Editing a nanobody against an ArnR1-like protein

The target is an ArnR1-like winged helix-turn-helix domain-containing protein.

Target sequence: MSKDEDSFENESHDDLKYLLGEIGIDILLAIDSGAKNFKTIQIFTGCSISCIKGRIPVLLELDLIYKNNNDYFLTEKGIDFKKEMKNETK

Starting nanobody, numbered sequentially along the chain: QVQLQESGGGLVQAGGSLRLSCVASGRTLSDFMEVWFRQAPGKERKFVAAIKDDRALYAESVKGRFTISRDNAKNTVHLQMNSLKPEDTAVYYCHSMSGGSPDDYWGKGTQVTVSS

The predicted pose of the binder on its target:
Amino acid sequence: MSKDEDSFENESHDDLKYLLGEIGIDILLAIDSGAKNFKTIQIFTGCSISCIKGRIPVLLELDLIYKNNNDYFLTEKGIDFKKEMKNETK
Amino acid sequence: QVQLQESGGGLVQAGGSLRLSCVASGRTLSDFMEVWFRQAPGKERKFVAAIKDDRALYAESVKGRFTISRDNAKNTVHLQMNSLKPEDTAVYYCHSMSGGSPDDYWGKGTQVTVSS
């Protein structure tokens, strides 16, 4: 069926883009840029805490981010996805 | 502008089943991700399941027991909960969120109590 990259993700990068939408991607990129928690993610993205609280669990469940000592970081899958998203901005 | 109403909660014995529903009013939610969260007393709200179109995502603790589904014609999301355990006892909240804007909506919750 899929290659390891496709198998590692239940969803392709296009599927992840669709599932997350612009707001989910903005949150992911904020975390990549150094936002560590809900407050700093809010500062980077401008989303309300309510908005962020609803979306962070989805990012966690998709294995795009992980939590360590109350801070959020990208997983290897998240880094691979982020690289795809940055290429789309050219 | 969007209001979410959960229903289907109640008291059930361990091993039993319940079917939760979340009906949205005010606009069609076909472009939204719909998420179920739950919150046990004294705990934080935790992710249970999400659906966007026909793609579903489940917390590990409920995989194989819970099924999320959406009926776009009725603007309704369902959570079928089978093989219920006492640790599933919580208030279950429906949450809708847009991918393209920071819009998000929460329901008021429905109580699920699983007795041993």

Nothing here is measured: every structure and every effect on binding is a model's prediction.

1. How would Asp104Pro, in the binder's CDR3, change its engagement with the target? Result: Predicted engagement weakens sharply, so the edit is dropped. Asp104 hydrogen-bonds to target Ser50 and rests against it and Cys51. Proline cannot make that side-chain bond, which may be why the model finds no reliable complex.

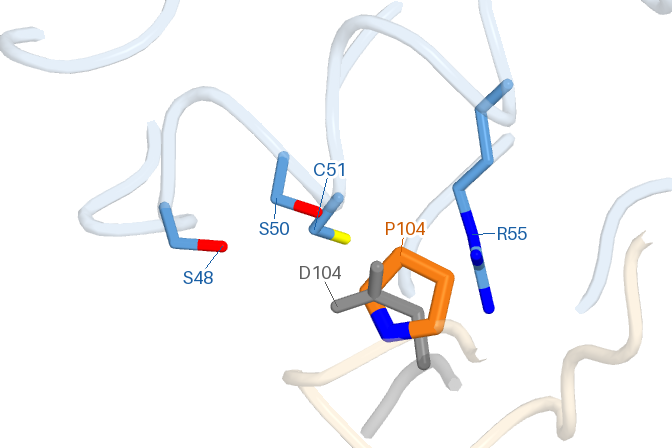
Asp104Pro near target Ser50 and Cys51, with the old side chain gray, the new one orange and target residues blue. Only one of the repeated predictions is pictured each time, with dashes for its possible hydrogen bonds; a bond that most other predictions lack is treated as absent in the text.

2. Should Ser101Ile, in CDR3, go into affinity maturation? Result: No; it is predicted to undermine binding. The Ser101 backbone hydrogen-bonds to target Arg55, whereas isoleucine only grazes target Ile23 and Arg55. Binder Asp103 also loses its backbone bond to that arginine, suggesting that the branched side chain disturbs the loop.

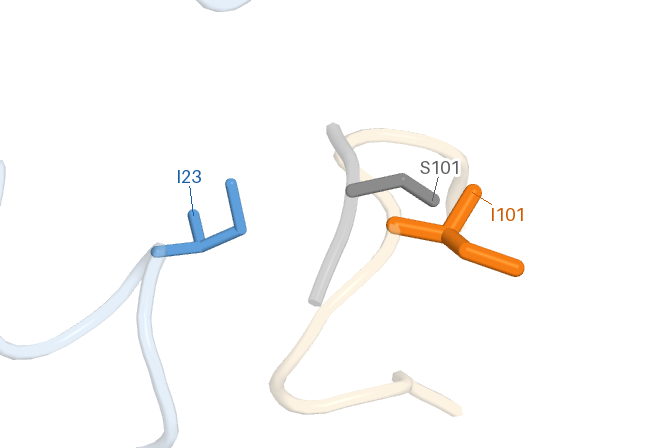
Ser101Ile near target Ile23.

3. Is Gly99Tyr, in CDR3, predicted to improve on the parent sequence, the best design so far? Result: No, it is a step backward. Gly99 bonds backbone to backbone with target Glu22 and Ile23; tyrosine trades this for contact with target Gly21. Binder Lys52 and Leu57 lose contacts too, so the ring may displace the binder.

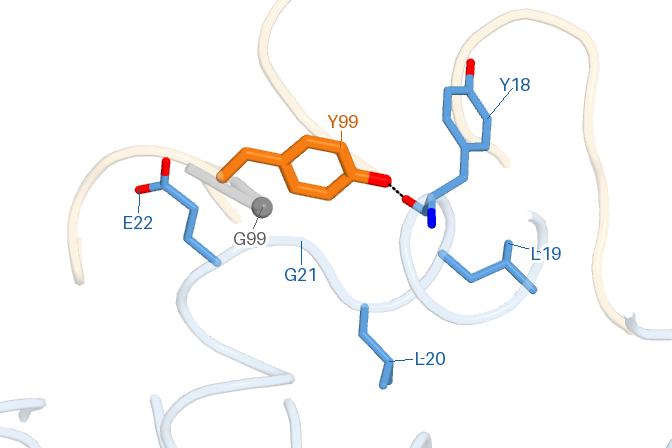
Gly99Tyr near target Gly21 and Glu22.

4. How would Tyr58Trp + Ser98Thr + Ser101Glu change engagement? Result: Predicted engagement falls steeply. In CDR2, Tyr58 only brushes target Glu61, while both CDR3 serines bond through their backbones to target Arg55. The variant has no dependable placement, and no single edit can be blamed.

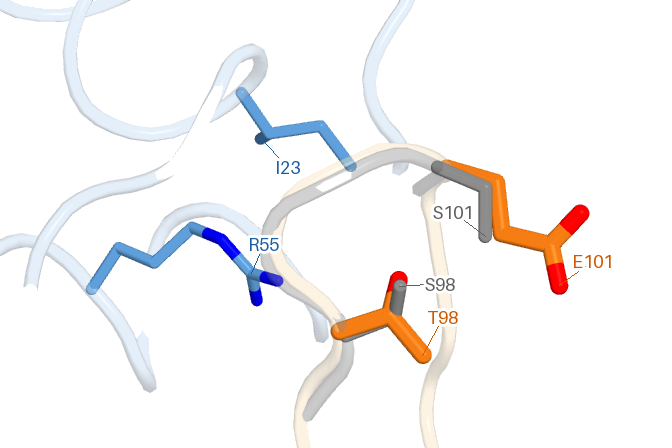
Ser98Thr and Ser101Glu near target Ile23 and Arg55.

5. Should Leu29Ile + Met33Pro + Met97Phe go into maturation? Result: No; modelled binding suffers badly. In CDR1, Leu29 makes no lasting contact, but Met33 lies against target Leu19 and Val58. CDR3's Met97 covers target Gly54, Arg55 and Val58. Backbone strain from proline or crowding by phenylalanine could explain the uncertain complex.

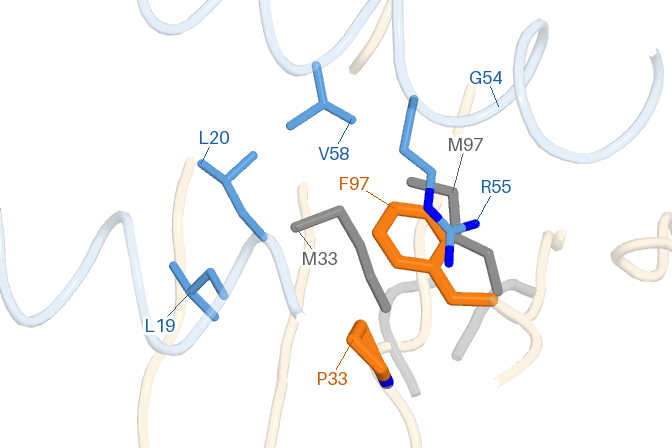
Met33Pro and Met97Phe near target Leu19, Arg55 and Val58.

6. Is Ala56Ser + Met97Gly + Ser98Asp predicted to beat the parent sequence? Result: Yes, an improvement, and all three edits are kept. CDR2 position 56 has no stable contact either way. Gly97 gives up methionine's packing, while Asp98 keeps the backbone bond to target Arg55 and brings a complementary charge nearby. Framework Trp106 gains a bond to the backbone of target Ser50 and settles against Lys53 and Gly54. Less bulk may allow a closer approach, though the edits' contributions cannot be separated.

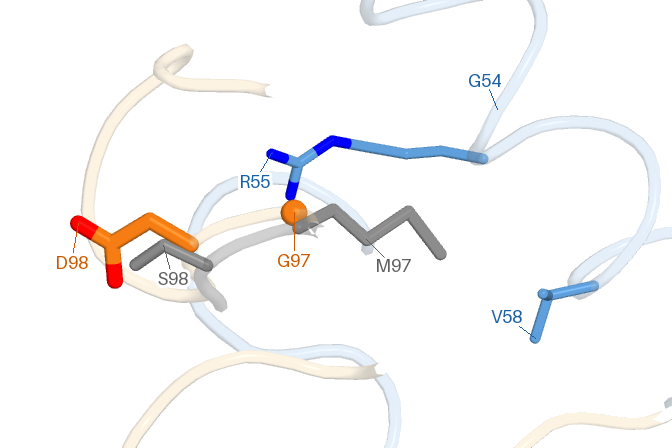
Met97Gly and Ser98Asp near target Gly54, Arg55 and Val58.

7. How would Lys52Gly + Gly99Pro change engagement? Result: Predicted engagement strengthens, and both edits join the parent sequence. In CDR2, Gly52 gives up lysine's bond to the backbone of target Tyr18 and most contact with Tyr18 and Leu19. Binder Arg55 and Leu57 now reach that leucine, while binder Met33 moves from target Leu19 and Val58 to Leu20, and binder Asp53 loses its bond to Tyr18. Pro99 retains the backbone bonds to target Glu22 and Ile23, perhaps stiffening the loop in a useful shape. Either edit could supply the gain.

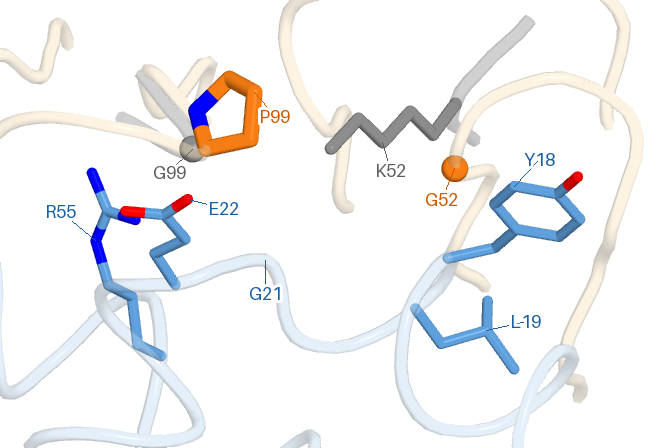
Lys52Gly and Gly99Pro near target Tyr18, Leu19 and Glu22.

8. Should Ala59Leu, in CDR2, go into maturation? Result: No; it is predicted to harm binding severely. Ala59 only skims target Glu61, yet leucine leaves the binder without a credible placement. So faint a contact does not explain the loss.

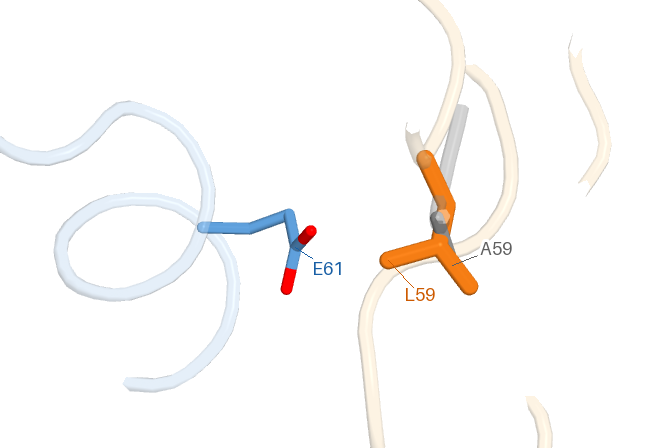
Ala59Leu near target Glu61.

9. Is Val35Pro + Asp104Glu predicted to be an improvement? Result: No, a long step backward. CDR1's Val35 lightly touches target Gly54 and Val58, while Asp104 now bonds to both target Ser50 and the Cys51 backbone. Glutamate may overreach, or proline may distort the binder; the complex is too uncertain to tell.

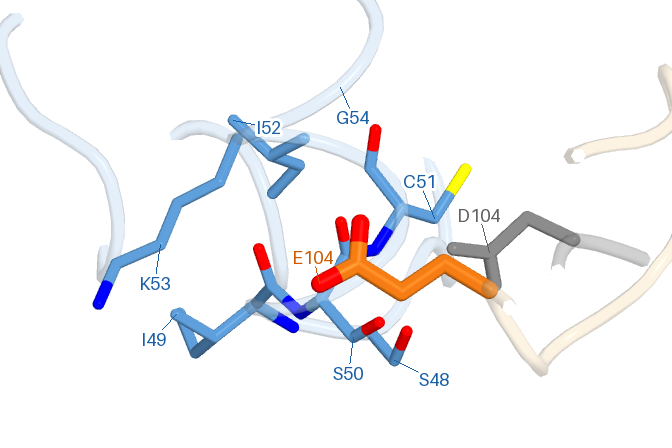
Asp104Glu, overlaid on the parent's pose, near target Ser50 and Cys51.

10. How would Ala59Pro change engagement? Result: Predicted engagement weakens greatly, with no convincing complex. Again, the slight contact with target Glu61 explains little. Since leucine also fares badly, alanine may matter to the binder's own local structure.

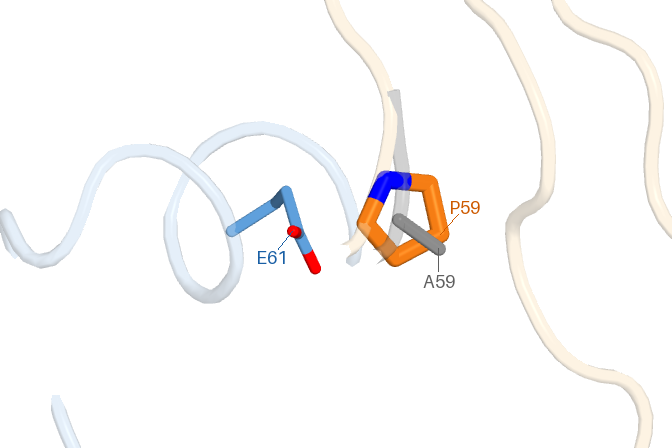
Ala59Pro, overlaid on the parent's pose, near target Glu61.

11. Should Asp98Ser + Ser101Gly go into maturation? Result: No; predicted binding deteriorates sharply, and the binder's position becomes uncertain. Both original CDR3 residues offer backbone bonds to target Arg55. Serine made that bond at 98 in the starting design, so extra flexibility at 101 is a plausible cause, but the lost charge could also matter.

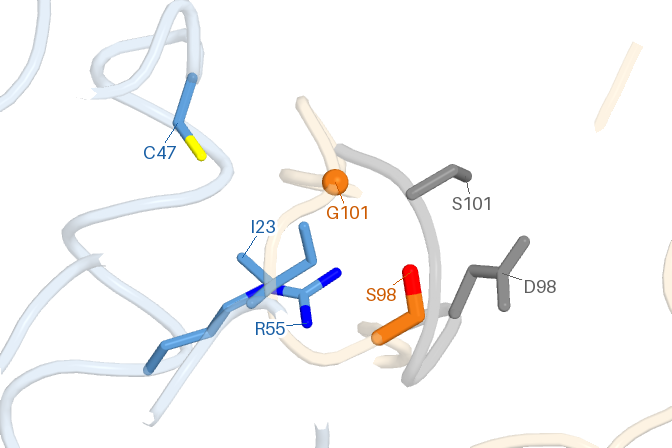
Asp98Ser and Ser101Gly, overlaid on the parent's pose, near target Ile23 and Arg55.

12. Is Asp104Tyr predicted to improve on the parent sequence? Result: No, it is far worse, with no trustworthy placement. A large neutral ring replaces the short carboxylate that bonds to target Ser50 and Cys51. Together with the proline result, this suggests that the site needs a compact hydrogen-bond acceptor.

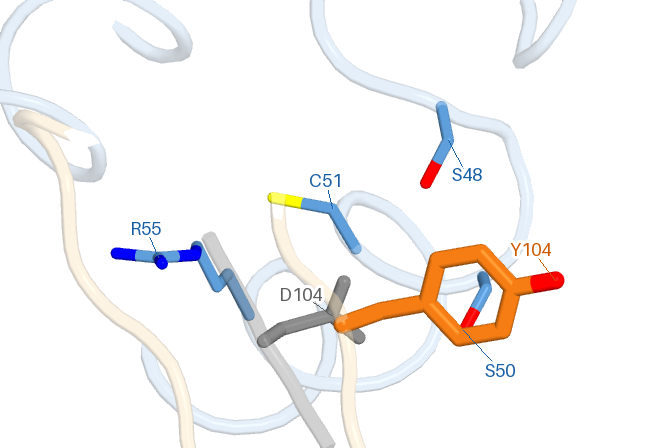
Asp104Tyr, overlaid on the parent's pose, near target Ser50 and Cys51.

13. How would Met33Val, in CDR1, change engagement? Result: Predicted engagement strengthens, and the edit is kept. Methionine leans on target Leu20, whereas valine meets Leu19, already touched by binder Arg55 and Leu57. A shorter, less flexible hydrophobic side chain probably fits this cluster more neatly.

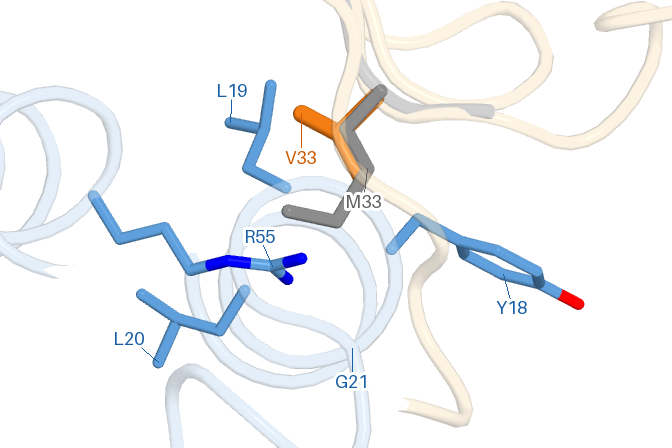
Met33Val near target Leu19 and Leu20.

14. Should Tyr58Trp + Ala59Lys + Ser101Phe go into maturation? Result: No; predicted binding drops heavily. Binder Tyr58 and Ala59 sit at the edge of target Glu61, and Ser101 bonds to target Arg55. Although lysine could complement the glutamate, no reliable complex emerges. All three side chains grow, and any could be responsible.

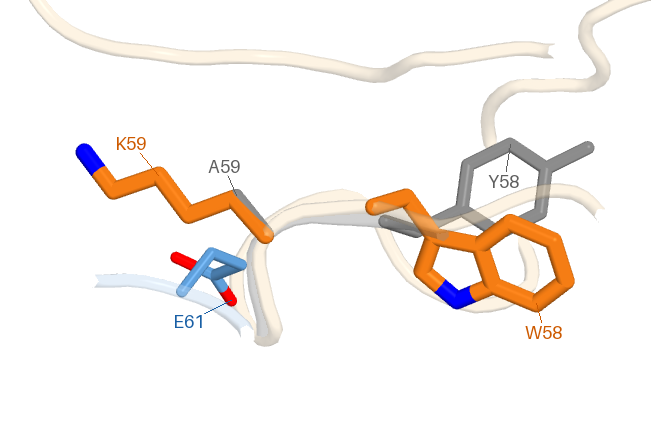
Tyr58Trp and Ala59Lys, overlaid on the parent's pose, near target Glu61.

15. Is Ser101Met + Pro102Phe + Asp104Leu predicted to be an improvement? Result: No, a major setback. These CDR3 positions respectively bond to target Arg55, nestle against Cys47, and bond to Ser50 and Cys51. Larger hydrophobic residues seem ill suited to this mostly polar network, though the uncertain complex singles out none of them.

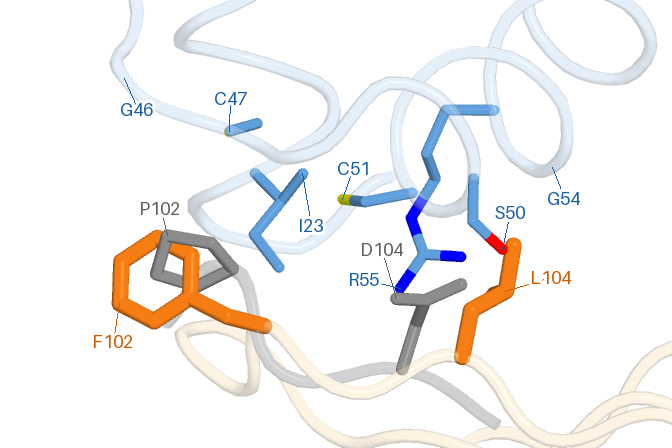
Pro102Phe and Asp104Leu near target Cys47, Ser50 and Cys51.

16. How would Val33Phe + Leu57Ile change engagement? Result: Predicted engagement is much weaker, with no well-defined complex. Both original residues touch target Leu19, and CDR2's Leu57 also reaches target Glu61 and Leu62. The replacements remain hydrophobic, so the ring's bulk or isoleucine's different branching may spoil the fit.

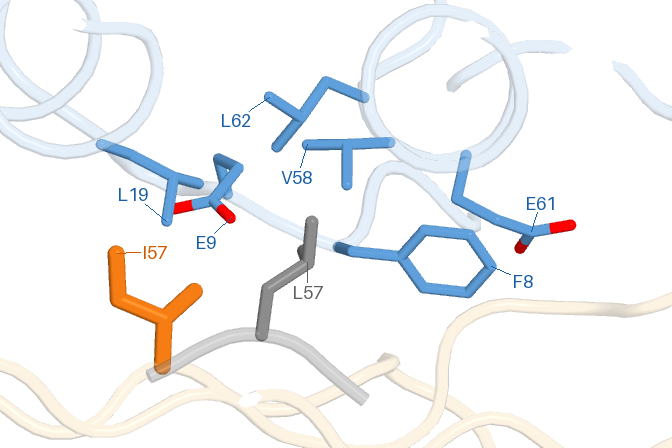
Leu57Ile near target Leu19, Glu61 and Leu62.

17. Should Ser101Ile + Asp103Glu, in CDR3, go into maturation? Result: Optional; predicted binding is about the same, and the parent sequence stays. Ile101 loses serine's backbone bond to target Arg55 and only brushes Ile23 and Arg55. Glu103 preserves aspartate's backbone bond to that arginine, unlike the outcome at position 103 in step 2.

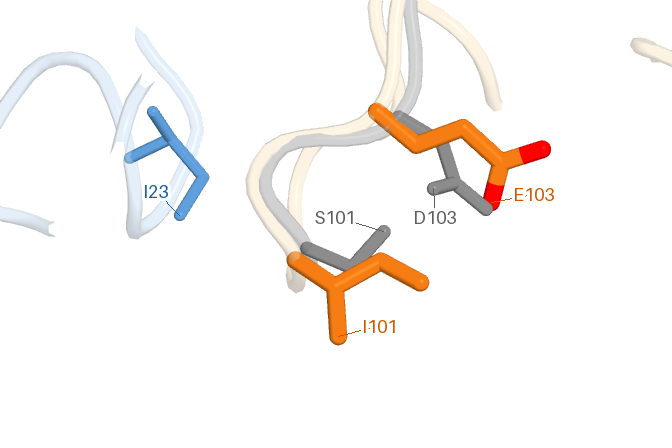
Ser101Ile and Asp103Glu near target Ile23.

18. Is Ser101Ile alone predicted to improve on the current parent sequence? Result: No, it is a large step backward. Serine's bond to target Arg55 gives way to an unreliable complex. This variant differs from that of step 17 only at binder position 103, so Glu103 appears to offset Ile101, perhaps by preserving the loop's hold on the arginine.

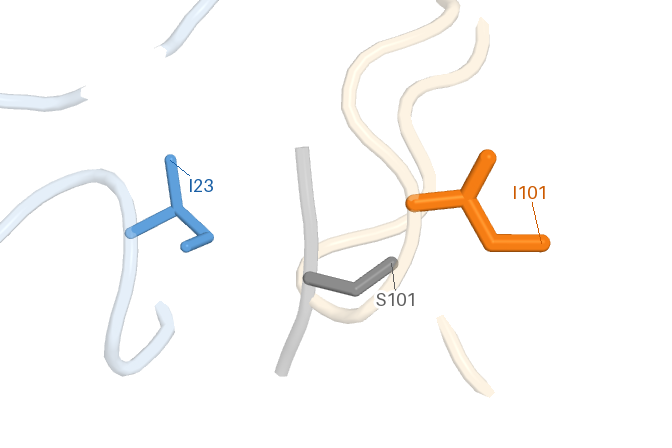
Ser101Ile, overlaid on the parent's pose, near target Ile23.

The best design carries Met33Val + Lys52Gly + Ala56Ser + Met97Gly + Ser98Asp + Gly99Pro. It is predicted to be far better than the start, with a confidently modelled interface.

Final sequence: QVQLQESGGGLVQAGGSLRLSCVASGRTLSDFVEVWFRQAPGKERKFVAAIGDDRSLYAESVKGRFTISRDNAKNTVHLQMNSLKPEDTAVYYCHSGDPGSPDDYWGKGTQVTVSS

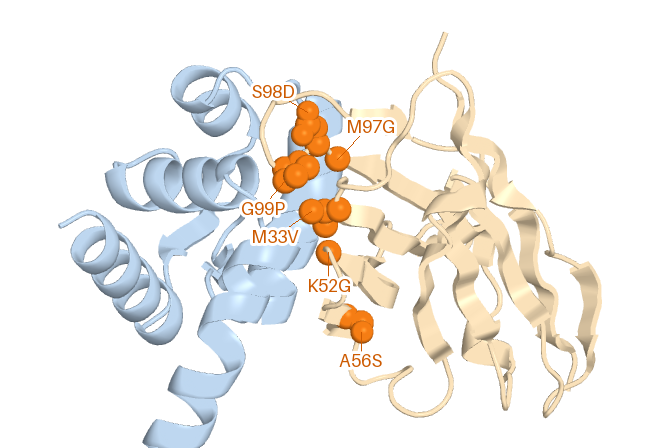
The final complex, with the target pale blue, the binder pale orange and side chains that differ from the start as orange spheres.

The predictions favor a CDR3 that presents its backbone to the target: binder Asp98, Ser101 and Asp103 to target Arg55, and Pro99 to target Glu22 and Ile23. Serine is the safest choice at 101, with isoleucine tolerated only alongside Glu103. Binder Asp104 supplies a short acceptor for target Ser50 and Cys51, supported by Trp106 at target Ser50, Lys53 and Gly54, and by Pro102 at target Cys47.

Around target Leu19, they favor modest hydrophobic side chains, binder Val33 and Leu57, beside binder Arg55, which forms a salt bridge with target Asp15. The framework aromatics Phe37 and Phe47 cover target Pro57 throughout, though neither is tested. Glycines at binder positions 52 and 97 belong to improved designs, but only in combination with other edits.

The predictions argue against replacing binder Asp104 or Ala59, putting a bulky ring at 99, or loading CDR3 with large hydrophobic residues. This target appears to want compact side chains that leave the backbone hydrogen bonds intact.